The target was the transcription regulator TrmB C-terminal domain-containing protein from the Asgard group.

Target sequence (possibly a single domain): MSELEDKEAEIQRLKKMSKELWDSKEEYKKKIKFLEDRIFKTLERHKFTTVQGIEKTKLTSEVVDEMIKSAKEQLLIVTPYIDSEYTGRLMQKNTEDDVEVILVTKELGQIKTKSKEIKDAIKLLKGFEKIQHIETLFANSLLIIKDKEECYFSTGALSKDDLEISYNLGLLSKEKDDVTILSNFFKKHVPSFITF

Starting minibinder: GEFSEDLEILDKLFDAVEKRIDNAEDDDDDDDDDDDDDEEQIIEAFAMLISIFLPALGISDDDDEQDSLELFEHVSKRMNKISAKLIRRLQ

Here is the predicted structure of the unmutated complex.
């Protein structure tokens, strides 16, 4: 009787340990599968951009230029700074194509590059009231949302040097979830600088 | 909270990418390595970063306005640091 009770107690202990190990293993498997599915969807559903046109990527400047060219209703843009060429393109898109442009940049004093061209472009933009220009602290990378249907996120800034010469990594997406997330981020944090 | 776990994972991914770039600088005399493989690995790491960053940004919208700003600014700064390191290698 005593030996049978000892063996039954050991069996119950081993069953409990086995269940705990199985539960931990299943939780780990779920986490791995979740991450794998997210990565696979990201690689499959997005186009990646580089300045050098690495295999299976698109050129950053070509993607950005096409987004601006093809815009029909709205461009929401976050960039650390902007040069005179892209300032001119946005002004032309706004006046000739009647595209709403909301442009968010760093404050002029926080722009680390001291290029006279960049500073002159931002001053010109401040004099052009048809483009809504907002200065923020968070404008540290390039974000473009076109017509509520396409978004682009990358390193660097909306300038010829950054898009054609510097090493940039970027992501172009037409995925509804990505556009919604980035549009909501833009709306939530940009209107806080616009007083009614 | 759960937001801090995503931020910690992102920081570890950024650290791993920066270390890979730094190690490649130490081994620049070994010309038998394929540079295309390094760039593909960087793009895969970028895809992994984005697959965590965008969902985390969407979750933080409703109750903590500052968390989404902090995430965006932090990721932007870390990515620009990686870009600057890669520019230095190409020049």
């Amino acid at each position: 009787m005593s030996e049978l009770e000892d063996k039954e107690a050991e069996i119950q202990r081993l069953k409990k340990m086995s269940k705990e190990l199985w539960d931990s293993k299943e939780e780990y498997k779920k986490k791995i599968k979740f991450l794998e599915d997210r990565i696979f969807k990201t690689l499959e559903r997005h186009k990646f951009t580089t300045v050098q046109g690495i295999e299976k990527t698109k050129l950053t400047s070509e993607v950005v230029d096409e987004m601006i060219k093809s815009a029909k209703e709205q461009l929401l843009i976050v960039t650390p700074y902007i040069d005179s060429e892209y300032t001119g393109r946005l002004m032309q898109k706004n006046t000739e194509d009647d595209v709403e442009v909301i442009l968010v940049t760093k404050e002029l004093g926080q722009i680390k590059t001291k290029s006279k061209e960049i500073k002159d472009a931002i001053k010109l933009l401040k004099g052009f009231e048809k483009i809504q220009h907002i200065e923020t602290l968070f404008a540290n990378s390039l974000l473009i949302i076109k017509d509520k249907e396409e978004c682009y996120f990358s390193t660097g800034a909306l300038s010829k040097d950054d898009l054609e010469i510097s090493y940039n990594l970027g992501l172009l997406s037409k995925e509804k979830d990505d556009v919604t997330i980035l549009s909501n981020f833009f709306k939530k944090h940009v209107p806080s600088f616009i007083t009614f | 909270g759960e937001f801090s776990e995503d931020l910690e994972i992102l920081d570890k991914l950024f650290d791993a990418v920066e270390k890979r770039i730094d190690n490649a600088e130490d081994d620049d005399d070994d010309d038998d390595d394929d540079d295309d493989d390094d760039e593909e690995q960087i793009i895969e790491a970028f895809a992994m970063l984005i697959s965590i960053f965008l969902p985390a940004l969407g979750i933080s919208d409703d109750d903590d306005e500052q968390d989404s700003l902090e995430l965006f600014e932090h990721v932007s700064k870390r990515m620009n640091k990686i870009s600057a390191k890669l520019i230095r290698r190409l020049q």

All structures and binding effects described here were predicted by computation, not measured in a laboratory.

## Trial 1

The binder substitutions Phe46 to Tyr, Leu57 to Val and Ile87 to Phe were predicted to weaken binding greatly, so the starting design remained the reference. No reliable binding pose emerged. Phe46 had rested against target Phe48, Leu169 and Gly170, a nonpolar patch that may not accommodate a hydroxyl, although either of the other substitutions could be responsible.

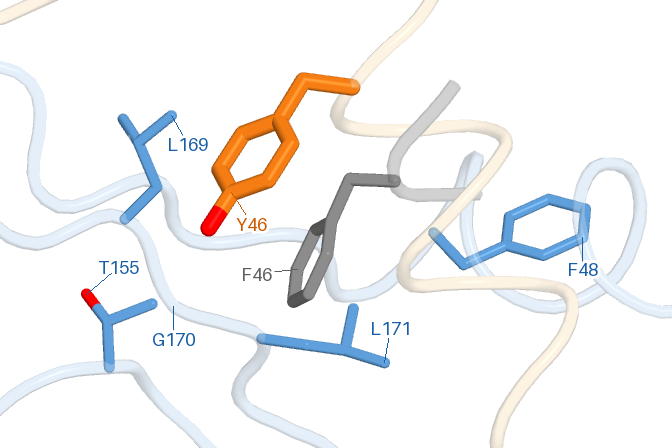
Phe46 to Tyr near target Phe48, Leu169 and Gly170, with the old side chain gray, the new one orange and target residues blue. Dashes in these pictures mark polar contacts in a single prediction; the description keeps to bonds found in a majority of the models.

## Trial 2

With Ala47 to Gln, Leu57 to Gln and Leu69 to Phe, predicted affinity fell sharply. The binder could not be placed with confidence. Ala47 had lain against target Leu43 and Phe48, and Leu57 against target Ile181 and Phe185, so polar glutamines may have suited neither surface.

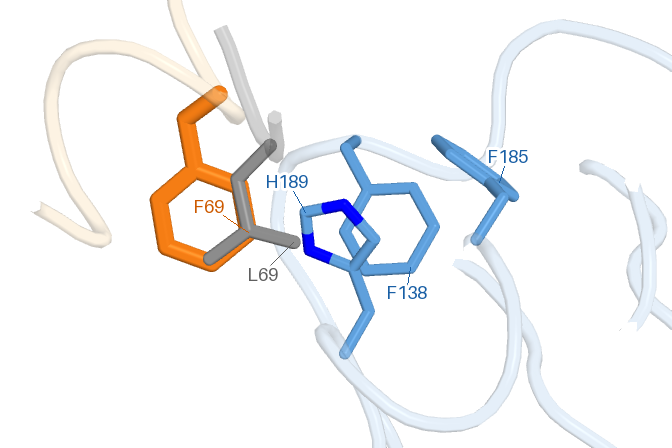
Leu69 to Phe beside target Phe138, Phe185 and His189.

## Trial 3

Asp36 to Glu, Ile50 to Phe, Leu57 to Met and Glu73 to Asp improved the modelled interface, and all four entered the reference. Phe50 kept isoleucine's target partners, Phe153 and Leu171, perhaps filling the space better. Met57 exchanged target Ile181 for Leu182 while keeping Phe185. Where Glu73 had only grazed the target, Asp73 met its Phe138 and hydrogen-bonded to its Asn140. Position 36 made no lasting contact, and no single substitution could be credited.

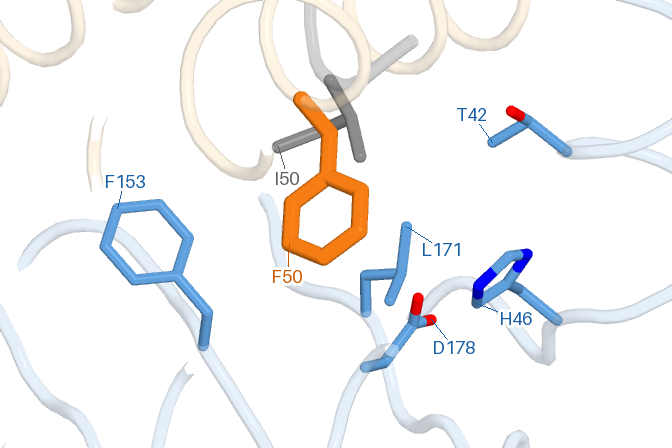
Ile50 to Phe beside target Phe153 and Leu171.

## Trial 4

The modelled interface deteriorated severely after Glu65 to Asp, Leu69 to His and Ser76 to Gln. No dependable pose remained. Leu69 had touched target Phe138 and His189, and Ser76 had hydrogen-bonded to target Asn140; added polarity at the first site or length at the second may have interfered.

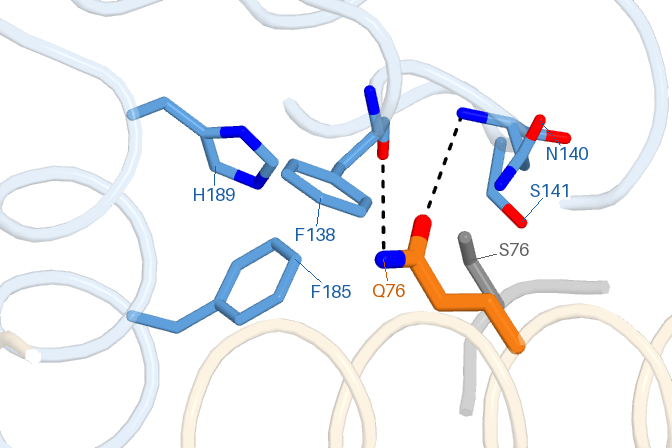
Ser76 to Gln near target Asn140 and Ser141.

## Trial 5

Lys12 to Arg, Glu40 to Gly and Ser60 to Gln left predicted affinity about level and were not kept. None of the new residues touched the target consistently. Glu40's salt bridge to target Lys56 disappeared, suggesting that it contributed little.

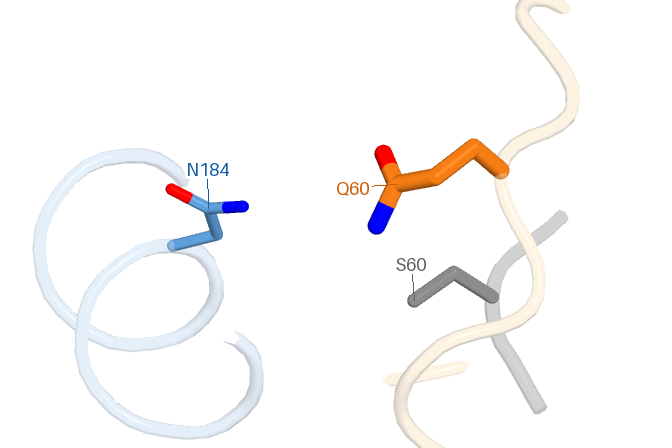
Ser60 to Gln near target Asn184, with the old binder overlaid on the new pose.

## Trial 6

Phe50 to Leu, Phe53 to Leu and Gly58 to Ala were predicted to weaken binding substantially. The pose became uncertain. Both rings had leaned on target Phe153, and smaller leucines may have failed to replace that aromatic packing.

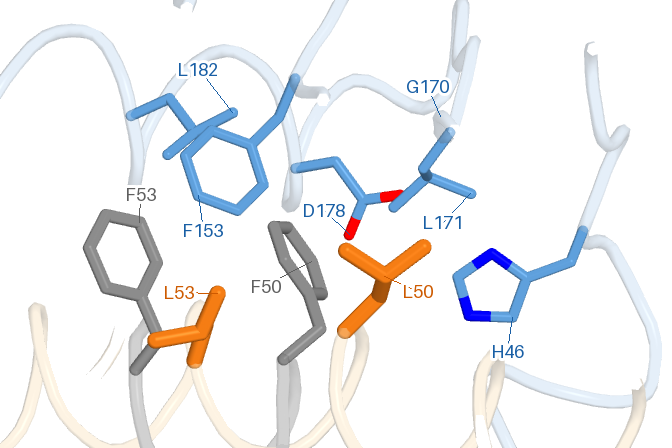
Phe50 to Leu and Phe53 to Leu near target Phe153, Leu171 and Leu182.

## Trial 7

Predicted affinity rose with Glu39 to Leu, Asp63 to Leu and Glu70 to Gln, giving a new reference. Leu63 gained a backbone hydrogen bond to target Lys188. Position 39 traded packing against target Ile54 for a glancing contact with Val51, while position 70 stayed out of contact. Each substitution removed a negative charge from a very acidic binder, which may have helped, but the contacts offered no clear explanation.

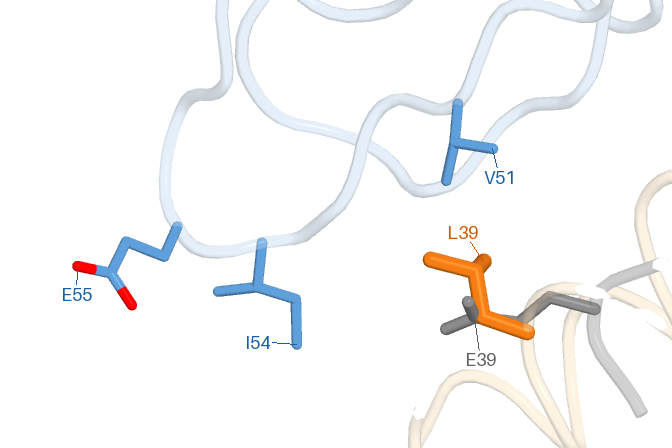
Glu39 to Leu near target Val51, Ile54 and Glu55.

## Trial 8

Leu13 to Asp, Phe53 to His and Glu65 to Tyr brought a steep fall in predicted affinity. No trustworthy pose was found. Phe53 had sat against target Phe153 and Leu182, and Leu13 had brushed target Met17 and Leu35, so polar replacements probably matched these hydrophobic neighbours poorly.

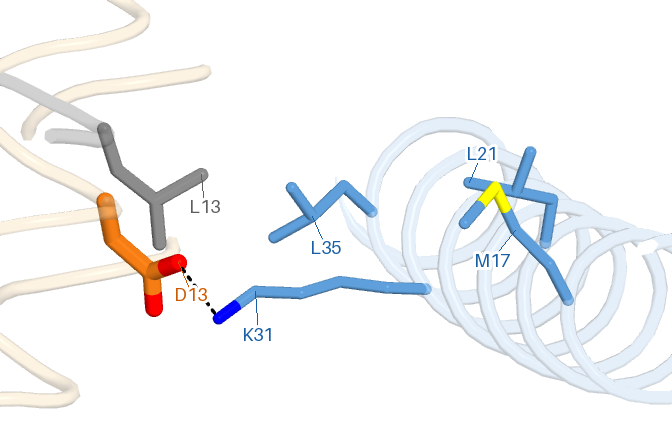
Leu13 to Asp near target Met17 and Leu35.

## Trial 9

After Ile9 to Phe, Glu65 to Tyr, Asn80 to Thr and Leu90 to Met, the modelled interface deteriorated. Thr80 lost asparagine's hydrogen bonds to the target's Asn140 backbone and Ser141, one plausible cause. Position 9 shifted from target Tyr28 to Trp22, Tyr65 stayed against target His189, and Met90 kept target Tyr167 while exchanging Val51 for Thr50 and Leu169.

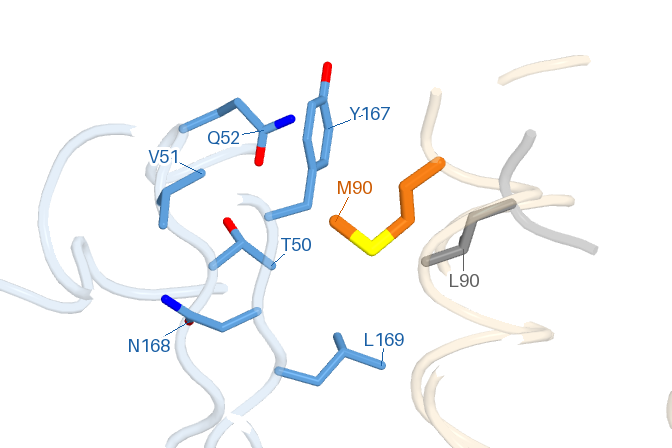
Leu90 to Met near target Thr50, Tyr167 and Leu169.

## Trial 10

Phe46 to Tyr, Glu65 to Asp and Phe72 to Asn lowered predicted affinity drastically. As in the earlier trial with Tyr46, no reliable pose resulted. Asn72 also removed a ring that had contacted target Phe138 and Phe185, so either aromatic site could explain the loss.

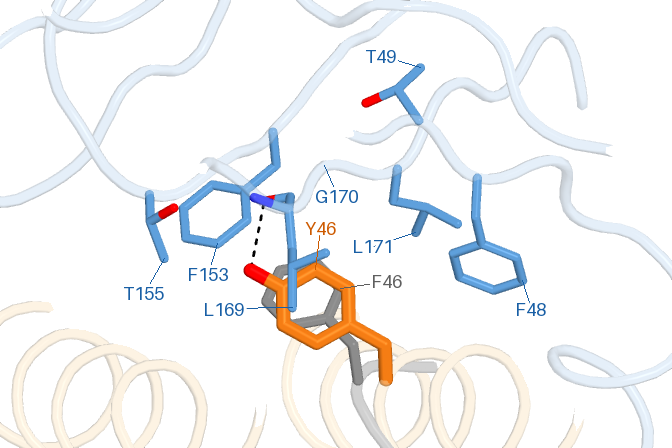
Phe46 to Tyr among target Phe153, Leu169, Gly170 and Leu171.

## Trial 11

Asp61 to Ala, Glu65 to Asp and Ser68 to Gly were predicted to strengthen binding and joined the reference. Glu65 had simply rested against target His189, whereas the shorter Asp65 hydrogen-bonded to both His189 and Ser192. Ala61 settled against target Asn184, and Gly68 gave up serine's hydrogen bond to target His189. Asp65 had also appeared in two heavy losses, suggesting that its companions there were responsible.

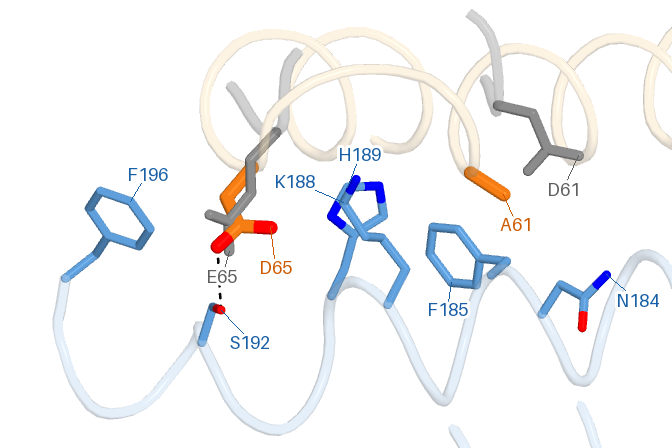
Glu65 to Asp and Asp61 to Ala near target Asn184, His189 and Ser192.

## Trial 12

With Leu39 to Ile, Met57 to Trp and Ile87 to Met, the modelled interface deteriorated badly. Trp57 reached target Phe153 instead of Phe185, and nearby binder Leu54 lost target Asp178 and Ile181, as though the bulky ring displaced the helix. Met87 lost target Asn168, while Ile39 retained target Ile54.

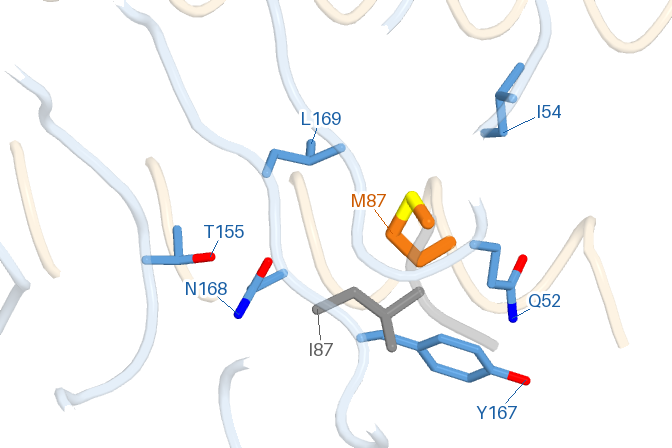
Ile87 to Met beside target Tyr167, Asn168 and Leu169.

## Trial 13

Predicted affinity fell far below the reference with Leu63 to Ala, Leu69 to Lys and Ile87 to Gln. Position 63 lost its backbone hydrogen bond to target Lys188, Lys69 lost target Phe193, and Gln87 lost target Asn168 and Leu169. Placing charged or polar groups at hydrophobic contacts probably contributed.

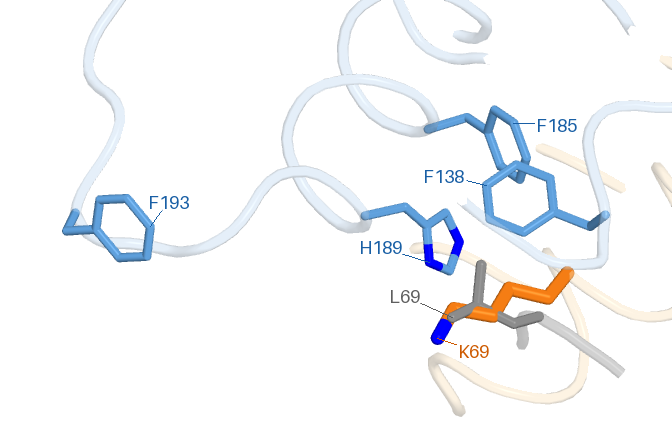
Leu69 to Lys near target Phe138, His189 and Phe193.

## Trial 14

Phe50 to Tyr, Leu54 to His, Leu86 to Trp and Gln91 to Tyr were predicted to weaken binding greatly. His54 gained hydrogen bonds to target Arg38 and Asp178 but lost Leu182, and Trp86 left target Leu169. Both tyrosines kept their predecessors' partners. The new polar bonds apparently did not compensate for lost hydrophobic packing.

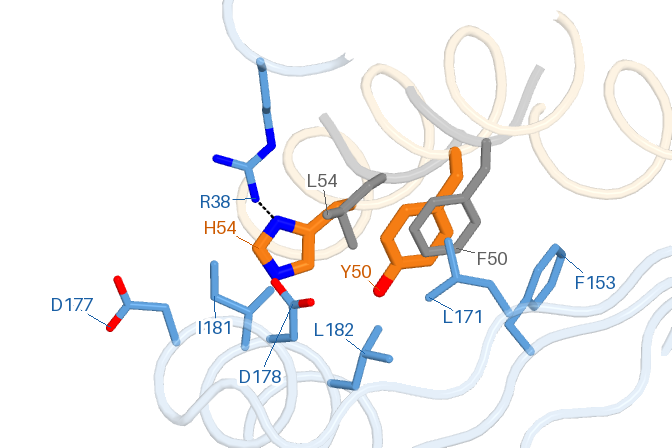
Phe50 to Tyr and Leu54 to His near target Arg38, Phe153 and Asp178.

## Trial 15

Ile9 to Thr, Leu39 to Gln and Ser51 to Gly made little difference to predicted affinity, and the reference stood. Thr9 lost target Tyr28, Gly51 lost hydrogen bonds to the target's Ile39 backbone and Thr42, and Gln39 still touched target Ile54. The lost contacts therefore seemed dispensable.

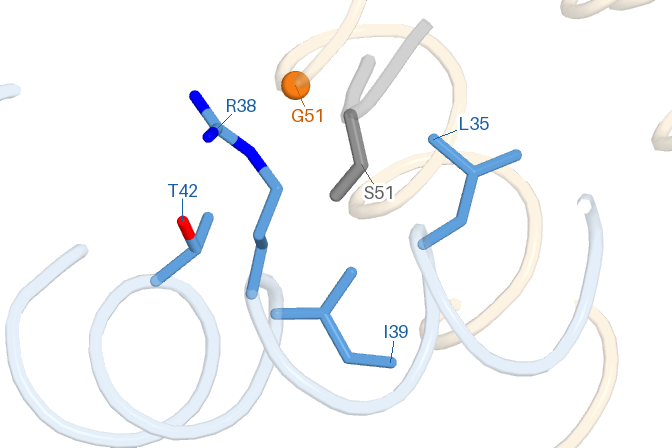
Ser51 to Gly near target Ile39 and Thr42.

## Trial 16

Asp65 to Leu, Leu69 to Asn, Asp73 to Asn and Gln91 to Ile caused a large deterioration in the modelled interface. Leu65 could not reproduce aspartate's hydrogen bonds to target His189 and Ser192, while Asn69 bonded to target His189 but lost Phe193. Positions 73 and 91 kept their contacts, making the first two substitutions the likelier causes.

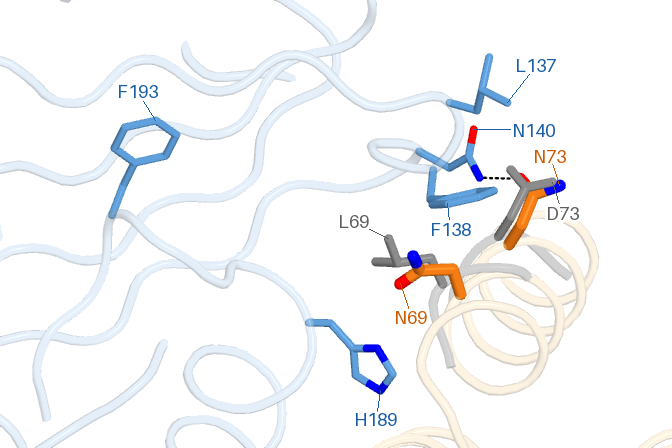
Leu69 to Asn and Asp73 to Asn near target Phe138, Asn140 and His189.

## Trial 17

Following Leu13 to Gln, Glu40 to Val, Phe50 to Leu and Ala61 to Gly, predicted affinity fell steeply. Leu50 kept target Leu171 but exchanged Phe153 for Phe48, again suggesting that the ring mattered. Gln13 also lost target Leu35 and Gly61 lost target Asn184, so the cause was not isolated.

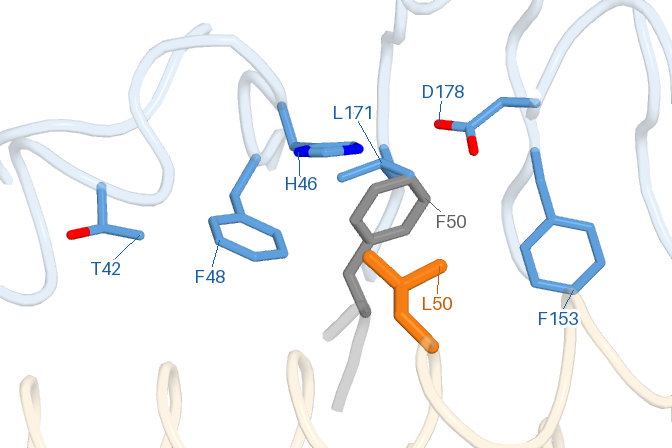
Phe50 to Leu near target Phe48, Phe153 and Leu171.

## Trial 18

Met48 to Leu, Leu54 to Met, Gly58 to Ala and Phe72 to Tyr left predicted binding essentially unchanged and were not adopted. Met54 and Tyr72 preserved the existing contacts, Leu48 moved from target Ile39 to Leu43, and Ala58 rested against target Ile181. Keeping hydrophobic or aromatic character probably explained the tolerance.

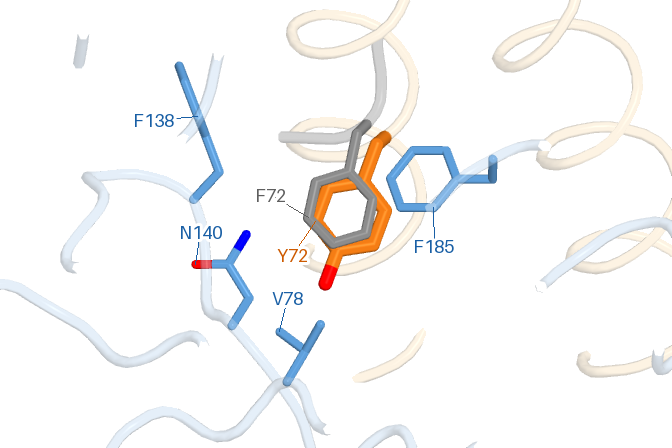
Phe72 to Tyr beside target Phe138 and Phe185.

## The resulting design

The best design came from trial 11 and combined the substitutions of trials 3, 7 and 11. Its predicted affinity was far above that of the start, and its interface was modelled with confidence.

Final sequence: GEFSEDLEILDKLFDAVEKRIDNAEDDDDDDDDDDEDDLEQIIEAFAMLFSIFLPAMGISADLDDQDGLQLFDHVSKRMNKISAKLIRRLQ

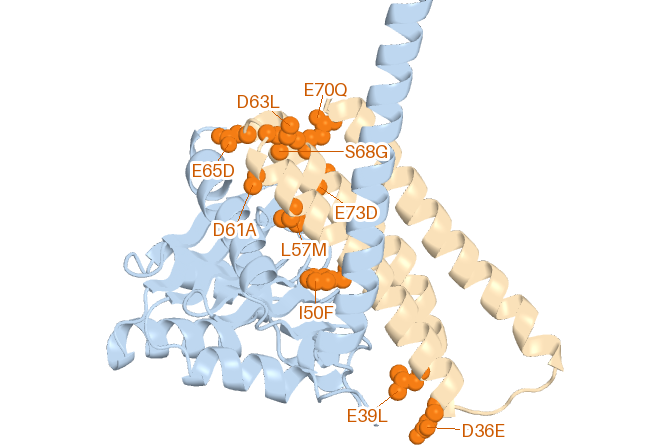
The whole final complex, with the target pale blue, the binder pale orange and side chains that differ from the start as orange spheres.

The predictions favored a hydrophobic centre, with binder Phe46, Phe50 and Phe53 gathered around target Phe153. Beside it, they favored leucine or methionine at binder position 54 and methionine at 57, covering target Ile181, Leu182 and Phe185. Binder Leu69 and an aromatic ring at 72 suited target Phe138, while binder Leu86, Ile87 and Leu90 suited the target loop from Tyr167 to Leu169.

The favored polar contacts joined binder Asp65 to target His189 and Ser192, binder Asp73, Ser76 and Asn80 to the target's Asn140 loop, and the binder backbone at 63 to target Lys188. Binder positions 39, 40 and 51 appeared more forgiving.

Because substitutions always came in groups, individual preferences remained inferences. On that basis, the predictions favored avoiding tyrosine at 46, leucine at 50, tryptophan at 57, and polar replacements at the binder's hydrophobic positions 53, 54, 57, 69 and 87, even where they added a hydrogen bond.